The target is a Mut7-C RNAse domain-containing protein from Nitrospirota.

Target sequence: MKFIADAMLGRLAKWLRILGFDVLYYPDVEDKEVLRIARQQERTILTRDTRLSKSKGLPGVIFINKDDVFDQLGQIGTLLDLRNAGLCGRCAICNGLLVDVSQKEEVRDIVPEFIYISSAGFKRCQNCGKVYWEGSHHRRIMERVEEVLSASSEQMAGGEEDKH

Starting binder sequence: GMSKEEVEKEMKKVKKKMKIEMQEQIDEKWDEADKISDDDDFWDILEAMENEVEEEFNEKYKEMKEKFKELLQ

Here is the predicted structure of the unmutated complex.
């Protein structure tokens, strides 16, 4: 499933890219252009504007009614599998695919020397060329996702422990 | 002093310790960014803090290499 986010959902788009989802986002895009791209590329629209959902011929629309990005992640997590979409498969900056760097010498002059010798592997965005390396980001990202999903479940279940 | 083999062994030990220390500081930056950022800028703040840690350890690594180079003379 591919997405395009309206101009109000840039933070959510960035998080979804990190989680592995194909999400287009343009900060100054007009609704007319969002609709055109959605139809042309068969993308589900992520939007805070109910008027976009009334347009005909759309592949799909997900209405986001939360203000806070982590609440937005909780909302969309009821519709998408946030855990298994391919963590760190997409560039957070430009939505390009991240591919493994097969010979790490290719990035020797791009990354700081200590990072180069310390990392087992690298990924590079096919579109913008940004280089990524393995670190605690995978674990920390998924811990945050689990916190977001668990907080919704605890609120619904009437959690009885520390609520502050 | 030290033989070439002793220098290389010590260098490997220092590199391993530096990697562990860097990862510990990066983990602390996650917690720090979570406390001071709102949800709008969390990722940008975290990335900036992690870049600072990585740059700091890269400079420490350069200094470590110079010290070990002097030992090999």
């Amino acid at each position: 499933m591919k997405f395009i986010a309206d101009a109000m959902l840039g933070r959510l788009a960035k998080w979804l890219r990190i989680l592995g989802f194909d999400v287009l986002y343009y900060p100054d895009v007009e609704d007319k252009e969002v609709l055109r791209i959605a139809r042309q590329q068969e993308r589900t629209i992520l939007t805070r504007d109910t008027r976009l959902s009334k347009s005909k011929g759309l592949p799909g629309v997900i209405f986001i009614n939360k203000d806070d990005v982590f609440d937005q992640l909780g909302q969309i997590g009821t519709l998408l599998d946030l855990r298994n979409a391919g963590l760190c498969g997409r560039c957070a900056i430009c939505n390009g695919l991240l591919v493994d760097v097969s010979q790490k010498e290719e990035v020797r002059d791009i990354v700081p020397e200590f990072i180069y010798i310390s990392s087992a592997g690298f990924k590079r965005c096919q579109n913008c060329g940004k280089v990524y390396w393995e670190g605690s980001h995978h674990r920390r990202i998924m811990e945050r996702v689990e916190e977001v999903l668990s907080a919704s479940s605890e609120q619904m279940a009437g959690g009885e422990e520390d609520k502050h | 002093g030290m033989s070439k083999e002793e220098v290389e062994k010590e260098m490997k030990k220092v590199k391993k310790k530096m990697k562990i220390e860097m990862q510990e500081q990066i983990d602390e930056k996650w917690d720090e960014a979570d406390k001071i950022s709102d949800d709008d800028d969390f990722w940008d703040i975290l990335e900036a803090m992690e870049n600072e840690v990585e740059e700091e350890f890269n400079e420490k690594y350069k200094e470590m290499k110079e010290k070990f180079k002097e030992l090999l003379q």

Every structure and binding outcome here is computed, and none has been measured.

## Round 1

Due to W30D, D40Q and W43M, the interaction is predicted to weaken. In the binder's first helix, Trp30 lies against the target's Arg140 and Ile141, whereas the small, charged Asp30 reaches only Arg140. In the second helix, Gln40 trades a salt bridge to the target's Arg11 for hydrogen bonds, and Met43 keeps the old tryptophan's contacts while adding the target's Lys14. Lost packing at position 30 is a plausible cause. The starting design remains the baseline.

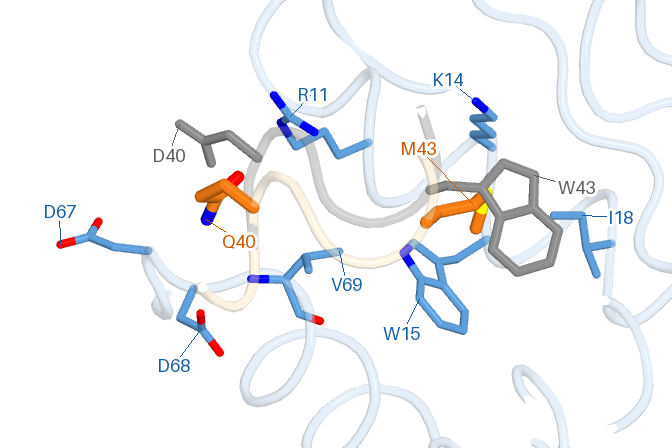
W43M and D40Q near the target's Arg11, Lys14, Trp15 and Ile18, with old side chains gray, new ones orange and target residues blue. These views use one predicted model apiece and draw its polar contacts as dashes; the text follows the consensus of the predictions, so the two can differ.

## Round 2

If the binder undergoes E54D and N58G, its complex is expected to form far less readily. The shorter Asp54 leaves the target's Ile115 and Trp133, touching Pro112 instead. Gly58 has no side chain to replace the hydrogen bonds from Asn58 to the target backbone at Glu113 and Phe114, and may also destabilize the second helix. Both mutations are dropped.

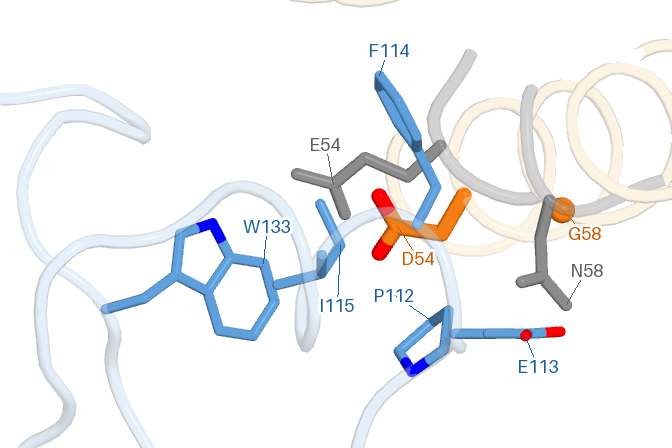
E54D and N58G beside the target's Pro112, Glu113, Phe114, Ile115 and Trp133.

## Round 3

The M18L, D39N, W43L variant is predicted to bind more strongly. The binder's Asp39 pairs with the target's Arg11 but sits close to the like-charged Asp68. Neutral Asn39 gives up that salt bridge, hydrogen-bonds to Asp68 and rests against Phe70, which plausibly relieves repulsion. Leu43 fits against the target's Lys14, Trp15 and Ile18, while the binder's Leu18 keeps methionine's contact with Phe114. All three enter the baseline, their separate contributions unknown.

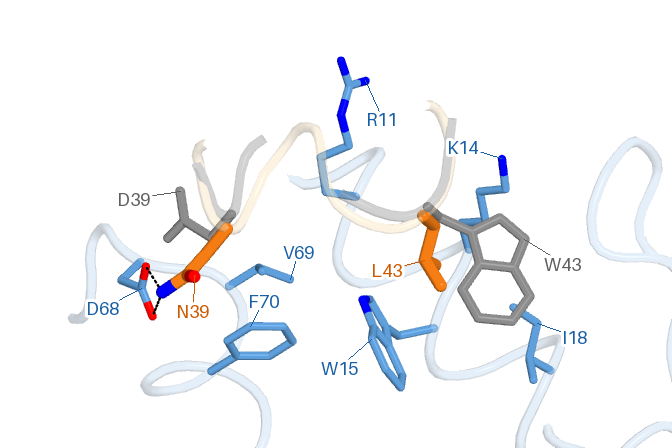
D39N and W43L with the target's Arg11, Lys14, Trp15, Ile18, Asp68 and Phe70.

## Round 4

The binder is altered by S3T, V14A, D40N and E54A, and its predicted grip stays about the same. Binder positions 3 and 14 make no lasting contact. Asn40 removes another negative charge near the target's Asp68 and adds a hydrogen bond to the Asp67 backbone. Ala54 keeps the target's Ile115 but loses Trp133. Either these changes offset each other or each matters little, which would point to N58G in round 2. The baseline stands.

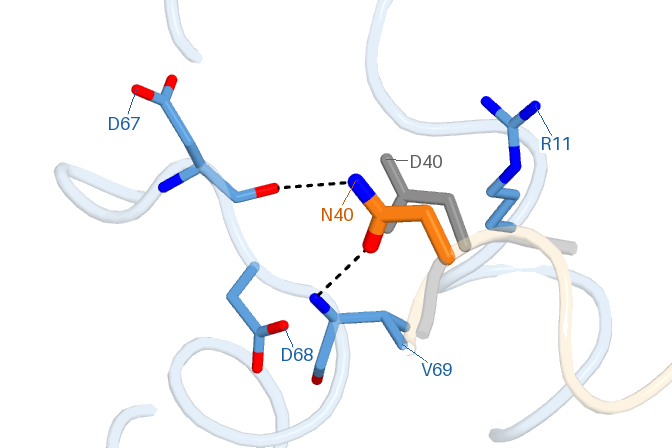
D40N beside the target's Arg11, Asp67, Asp68 and Val69.

## Round 5

Due to W30F and Y61K, the modelled interaction is severely undermined. No reliable pose emerges, so only the old contacts offer clues. Trp30 spans the target's His137, Arg140, Ile141 and Arg144, which a smaller ring may cover poorly. Tyr61 lies on the target's Glu113, Phe114 and Ile117, where lysine offers no comparable flat surface. Neither mutation is kept.

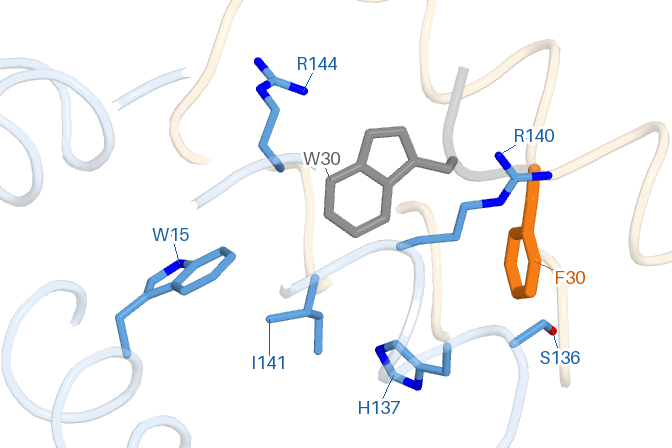
W30F among the target's His137, Arg140, Ile141 and Arg144.

## Round 6

With K19R and L43Y, the complex is expected to form less readily. Arg19 preserves the contacts with the target's Ser118, and Tyr43 still meets the target's Lys14, Trp15 and Ile18. The binder's Asp40 no longer rests on Arg11, perhaps displaced by the bulkier ring, but the contacts explain little. The baseline is unchanged.

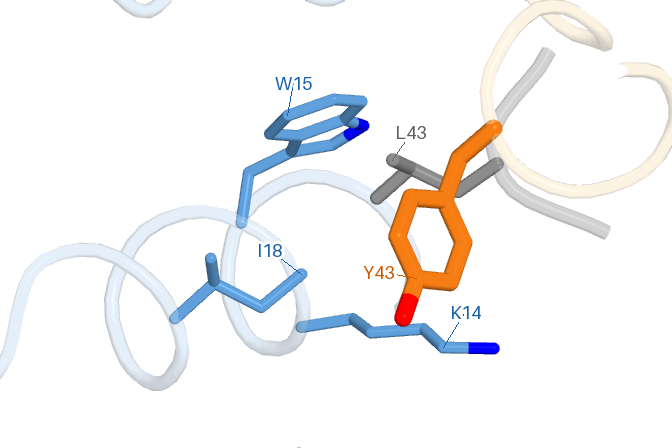
L43Y against the target's Lys14, Trp15 and Ile18.

## Round 7

The L18F, Q23L, I26P variant is predicted to bind far less strongly, and its placement is uncertain. In the baseline, the binder's Leu18 contacts the target's Phe114, while Gln23 and Ile26 only graze Ser136 and His137. Proline lacks the backbone hydrogen needed within a helix, so distortion of the first helix is a likely explanation. The variant is discarded.

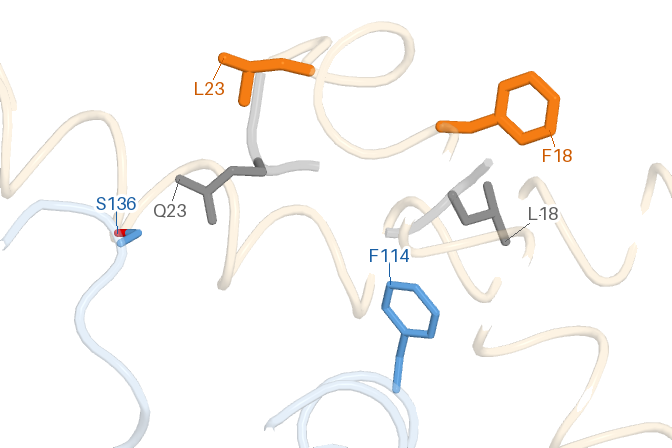
Q23L and L18F near the target's Ser136 and Phe114, with the variant overlaid on the earlier design's pose.

## Round 8

The binder is altered by I26T, D41E and L43G, and its predicted grip loosens sharply. Gly43 merely brushes the target's Lys14, abandoning the hydrophobic Trp15 and Ile18. Glu41 loses the salt bridge that Asp41 makes with the target's Arg11, while Thr26 remains peripheral. Nearby, the binder's Asp44 loses its pairing with Lys14. Stripping the side chain from position 43 probably unsettles this region, and the baseline holds.

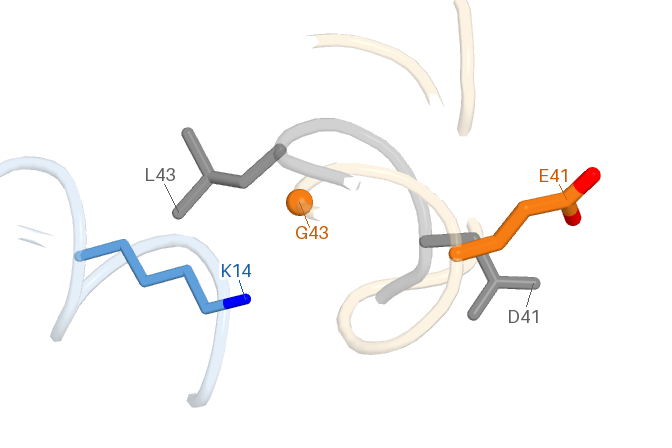
L43G and D41E near the target's Lys14, with the old binder overlaid on the new pose.

## Round 9

Due to K9A, D40N, E50I and F57Y, the interaction is predicted to be reinforced. Asn40 again sheds the charge near the target's Asp68 and bonds to the backbone of Asp67 and Val69. Ile50 touches the target's His137 without glutamate's hydrogen bond, Tyr57 stays on Phe114, and Ala9 makes no steady contact. The binder's Glu47 also switches from the target's Lys130 to Lys14. D40N brought no net gain in round 4's combination, so it cannot take sole credit. All four join the baseline.

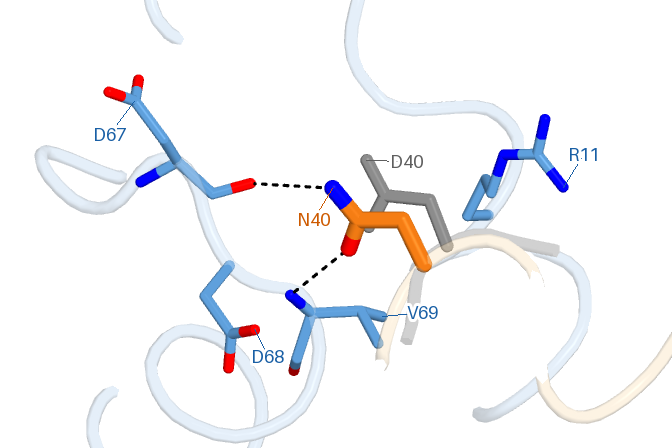
D40N with the target's Arg11, Asp67, Asp68 and Val69.

## Round 10

If the binder undergoes K15G, D27I, N39Q and I50V, its complex is expected to form much less readily. Ile27 cannot reproduce the salt bridges from Asp27 to the target's Arg139 and Arg140, probably a costly loss on so positive a surface. Gln39 loses the hydrogen bond to the target's Asp68 and the contact with Phe70. The binder's Gly15 and Val50 fall short of Ile117 and His137, respectively. None is retained.

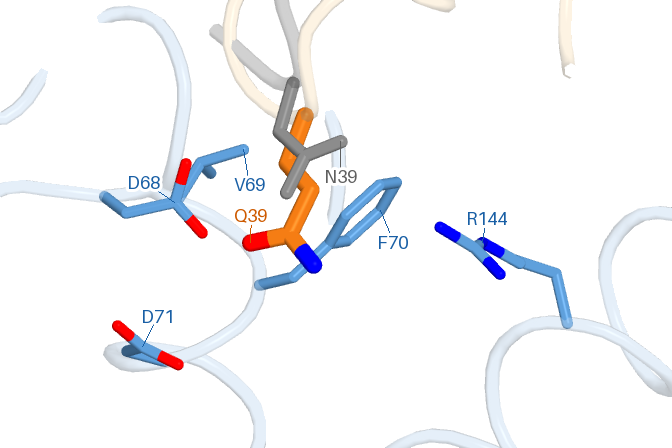
N39Q near the target's Asp68, Val69 and Phe70.

## Round 11

The K15W, E54W, N58L variant is computed to bind far less strongly. Both new tryptophans touch more of the target, position 15 adding Glu113 and Phe114 and position 54 adding Pro112. Yet Leu58 cannot hydrogen-bond to the target backbone, and the binder's Met22 and Tyr57 lose Ile115 and Phe114, respectively. Added bulk apparently fails to replace a precise polar fit. The baseline stays.

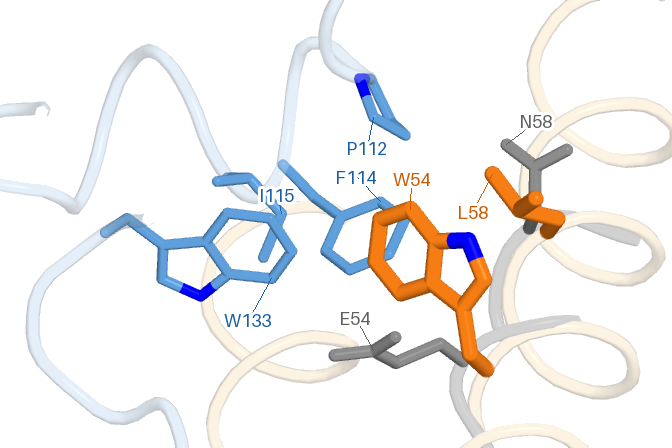
E54W and N58L by the target's Pro112, Phe114, Ile115 and Trp133, with the old binder overlaid on the new pose.

## Round 12

The binder is altered by Q23R, L43Q and E47N, and its predicted grip is greatly loosened, with no dependable pose. Gln43 would bring a polar amide to the target's Trp15 and Ile18, and Asn47 cannot keep the salt bridge to the target's Lys14. Arg23 would add positive charge near an arginine-rich target helix. Any of these could contribute, and all are dropped.

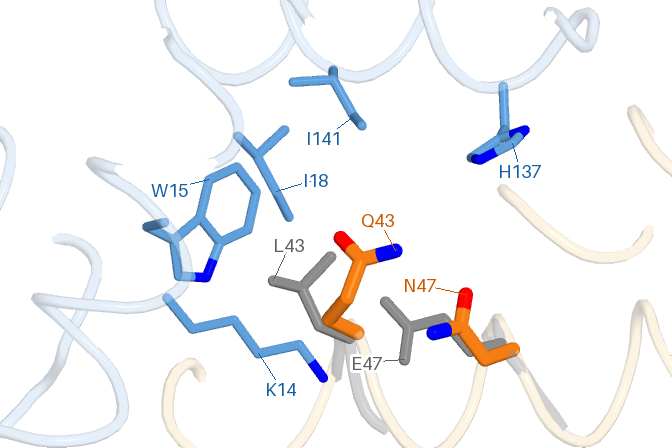
L43Q and E47N near the target's Lys14, Trp15 and Ile18, with the variant overlaid on the earlier design's pose.

## Round 13

Due to K19R, W30A, S37L and N39S, the modelled interaction is weakened. Ala30 retains the target's Arg140 but loses Ile141 and Arg144, echoing round 1. Ser39 still hydrogen-bonds to the target's Asp68, Arg19 loses its bond to the Ser118 backbone, and Leu37, in a binder loop, makes no lasting contact. The missing tryptophan is the likeliest cause. The baseline is kept.

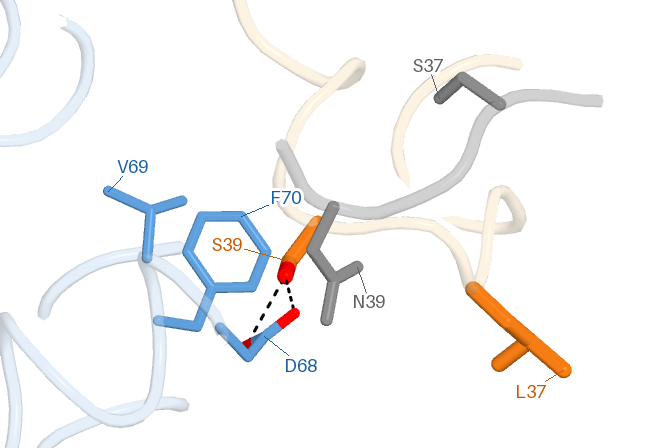
N39S and S37L near the target's Asp68, Val69 and Phe70.

## Round 14

With N39V, N58Y and Y61M, the complex is expected to form far less readily, and no convincing pose is found. Val39 has no polar group for the target's Asp68. Tyr58 is probably too large to reproduce asparagine's bonds to the target backbone, and Met61 removes the ring from Phe114 and Ile117. Both ends of the interface change at once, obscuring the cause. The variant is set aside.

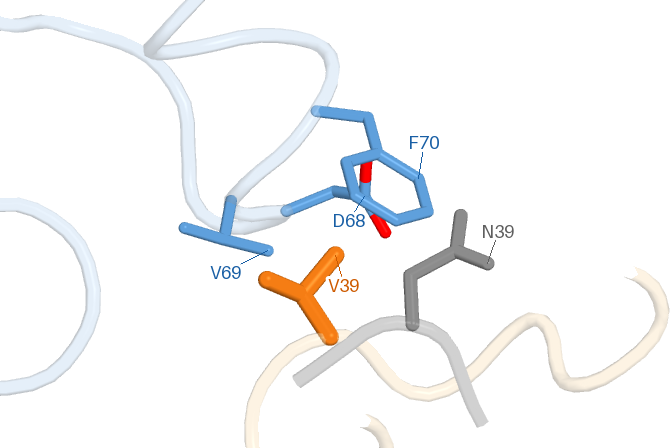
N39V by the target's Asp68, Val69 and Phe70, with the variant overlaid on the earlier design's pose.

## Round 15

The K15I, L46F variant is predicted to bind more strongly. Leu46 has no steady partner, but the larger Phe46 reaches the target's His137, and the binder's Phe42 now meets the target's Trp15. The binder's Ile15 gives up lysine's contact with Ile117 and only skims Phe114. Fuller aromatic packing along the second helix is a reasonable explanation, though neither mutation is tested alone. Both enter the baseline.

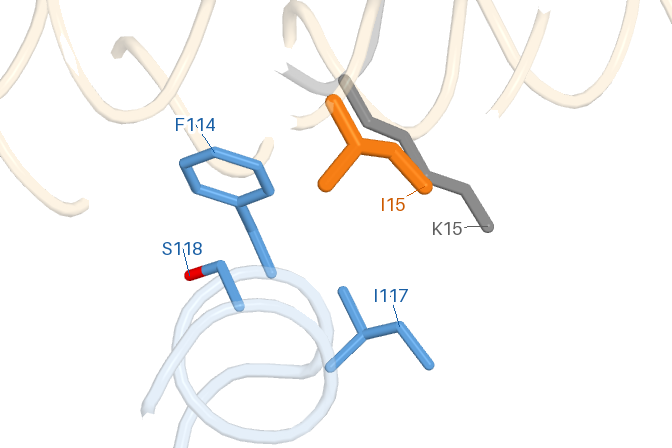
K15I near the target's Phe114, Ile117 and Ser118.

## Round 16

The binder is altered by Q23W, D34E, E47Q and Y61V, and its predicted grip slackens greatly, leaving the pose unresolved. Trp23 may crowd the target's Ser136, Glu34 lengthens the side chain paired with Arg144, and Gln47 removes a charge facing Lys14. Val61 again takes away the tyrosine ring, as in rounds 5 and 14. The baseline is unchanged.

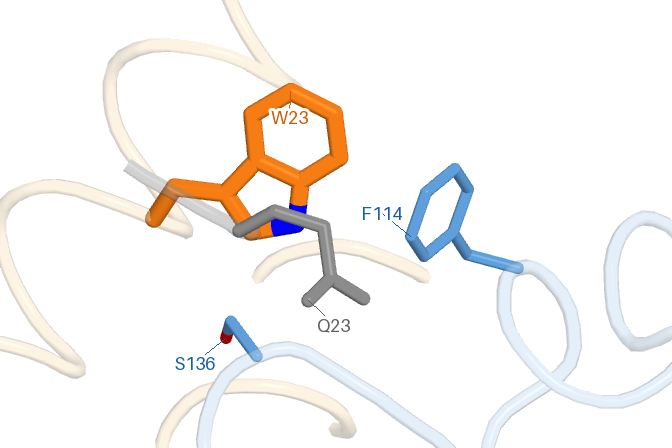
Q23W near the target's Ser136 and Phe114.

## Round 17

After K19R and E70A, the interaction is predicted to be essentially undisturbed. Arg19 exchanges a salt bridge to the target's Glu134 for hydrogen bonding at Ser119, while staying on Ser118. Binder position 70 makes no steady contact either way. This tolerance of K19R suggests that its companions caused the declines in rounds 6 and 13. Neither mutation is adopted.

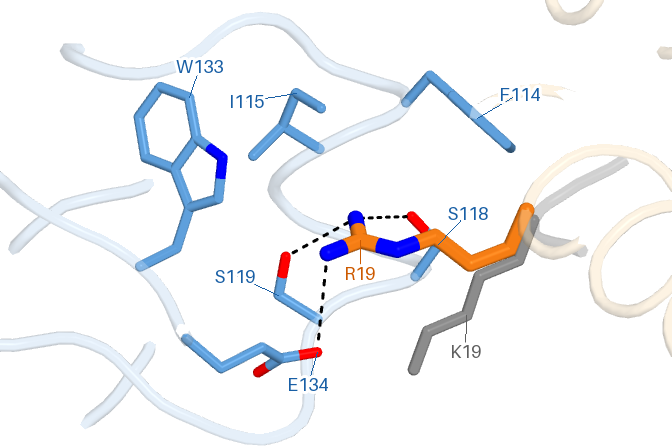
K19R among the target's Ser118, Ser119 and Glu134.

## What the predictions favor

The best design is the round 15 baseline, carrying K9A, K15I, M18L, D39N, D40N, W43L, L46F, E50I and F57Y. It is predicted to bind far better than the starting design, with a confidently modelled interface.

Final binder sequence: GMSKEEVEAEMKKVIKKLKIEMQEQIDEKWDEADKISDNNDFLDIFEAMINEVEEEYNEKYKEMKEKFKELLQ

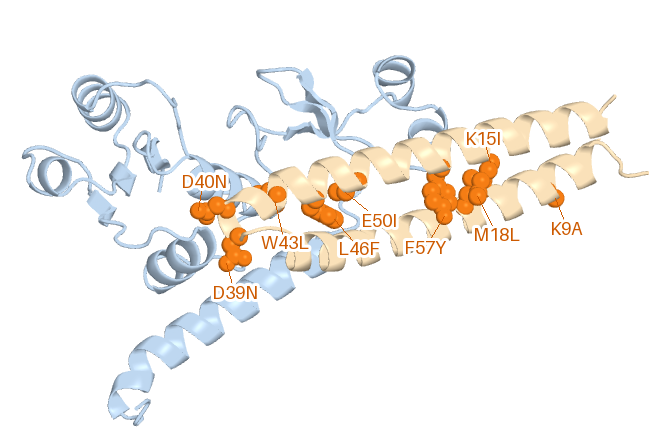
The final complex, with the target pale blue, the binder pale orange and side chains that differ from the start as orange spheres.

Around the target's Phe114, the predictions favor hydrophobic and aromatic cover from the binder's Leu18, Met22, Tyr57 and Tyr61, with Asn58 bonding to the target backbone. Along the target's His137 to Arg144, they favor the binder's broad Trp30 and Phe46, with Asp27, Asp31 and Asp34 meeting the arginines.

At the target's Trp15 and Ile18, a medium hydrophobic side chain such as the binder's Leu43 is preferred, supported by Phe42. Charge needs careful placement here: acids at binder positions 41, 44 and 47 pair with the target's Arg11 and Lys14, while neutral asparagines at 39 and 40 suit the loop around its Asp68.

Although the mutations come in groups, the predictions argue against shrinking the binder's Trp30, replacing Asn58 or Tyr61, removing the charge at 27 or 47, making position 43 polar, or putting proline or glycine within the contacting helices.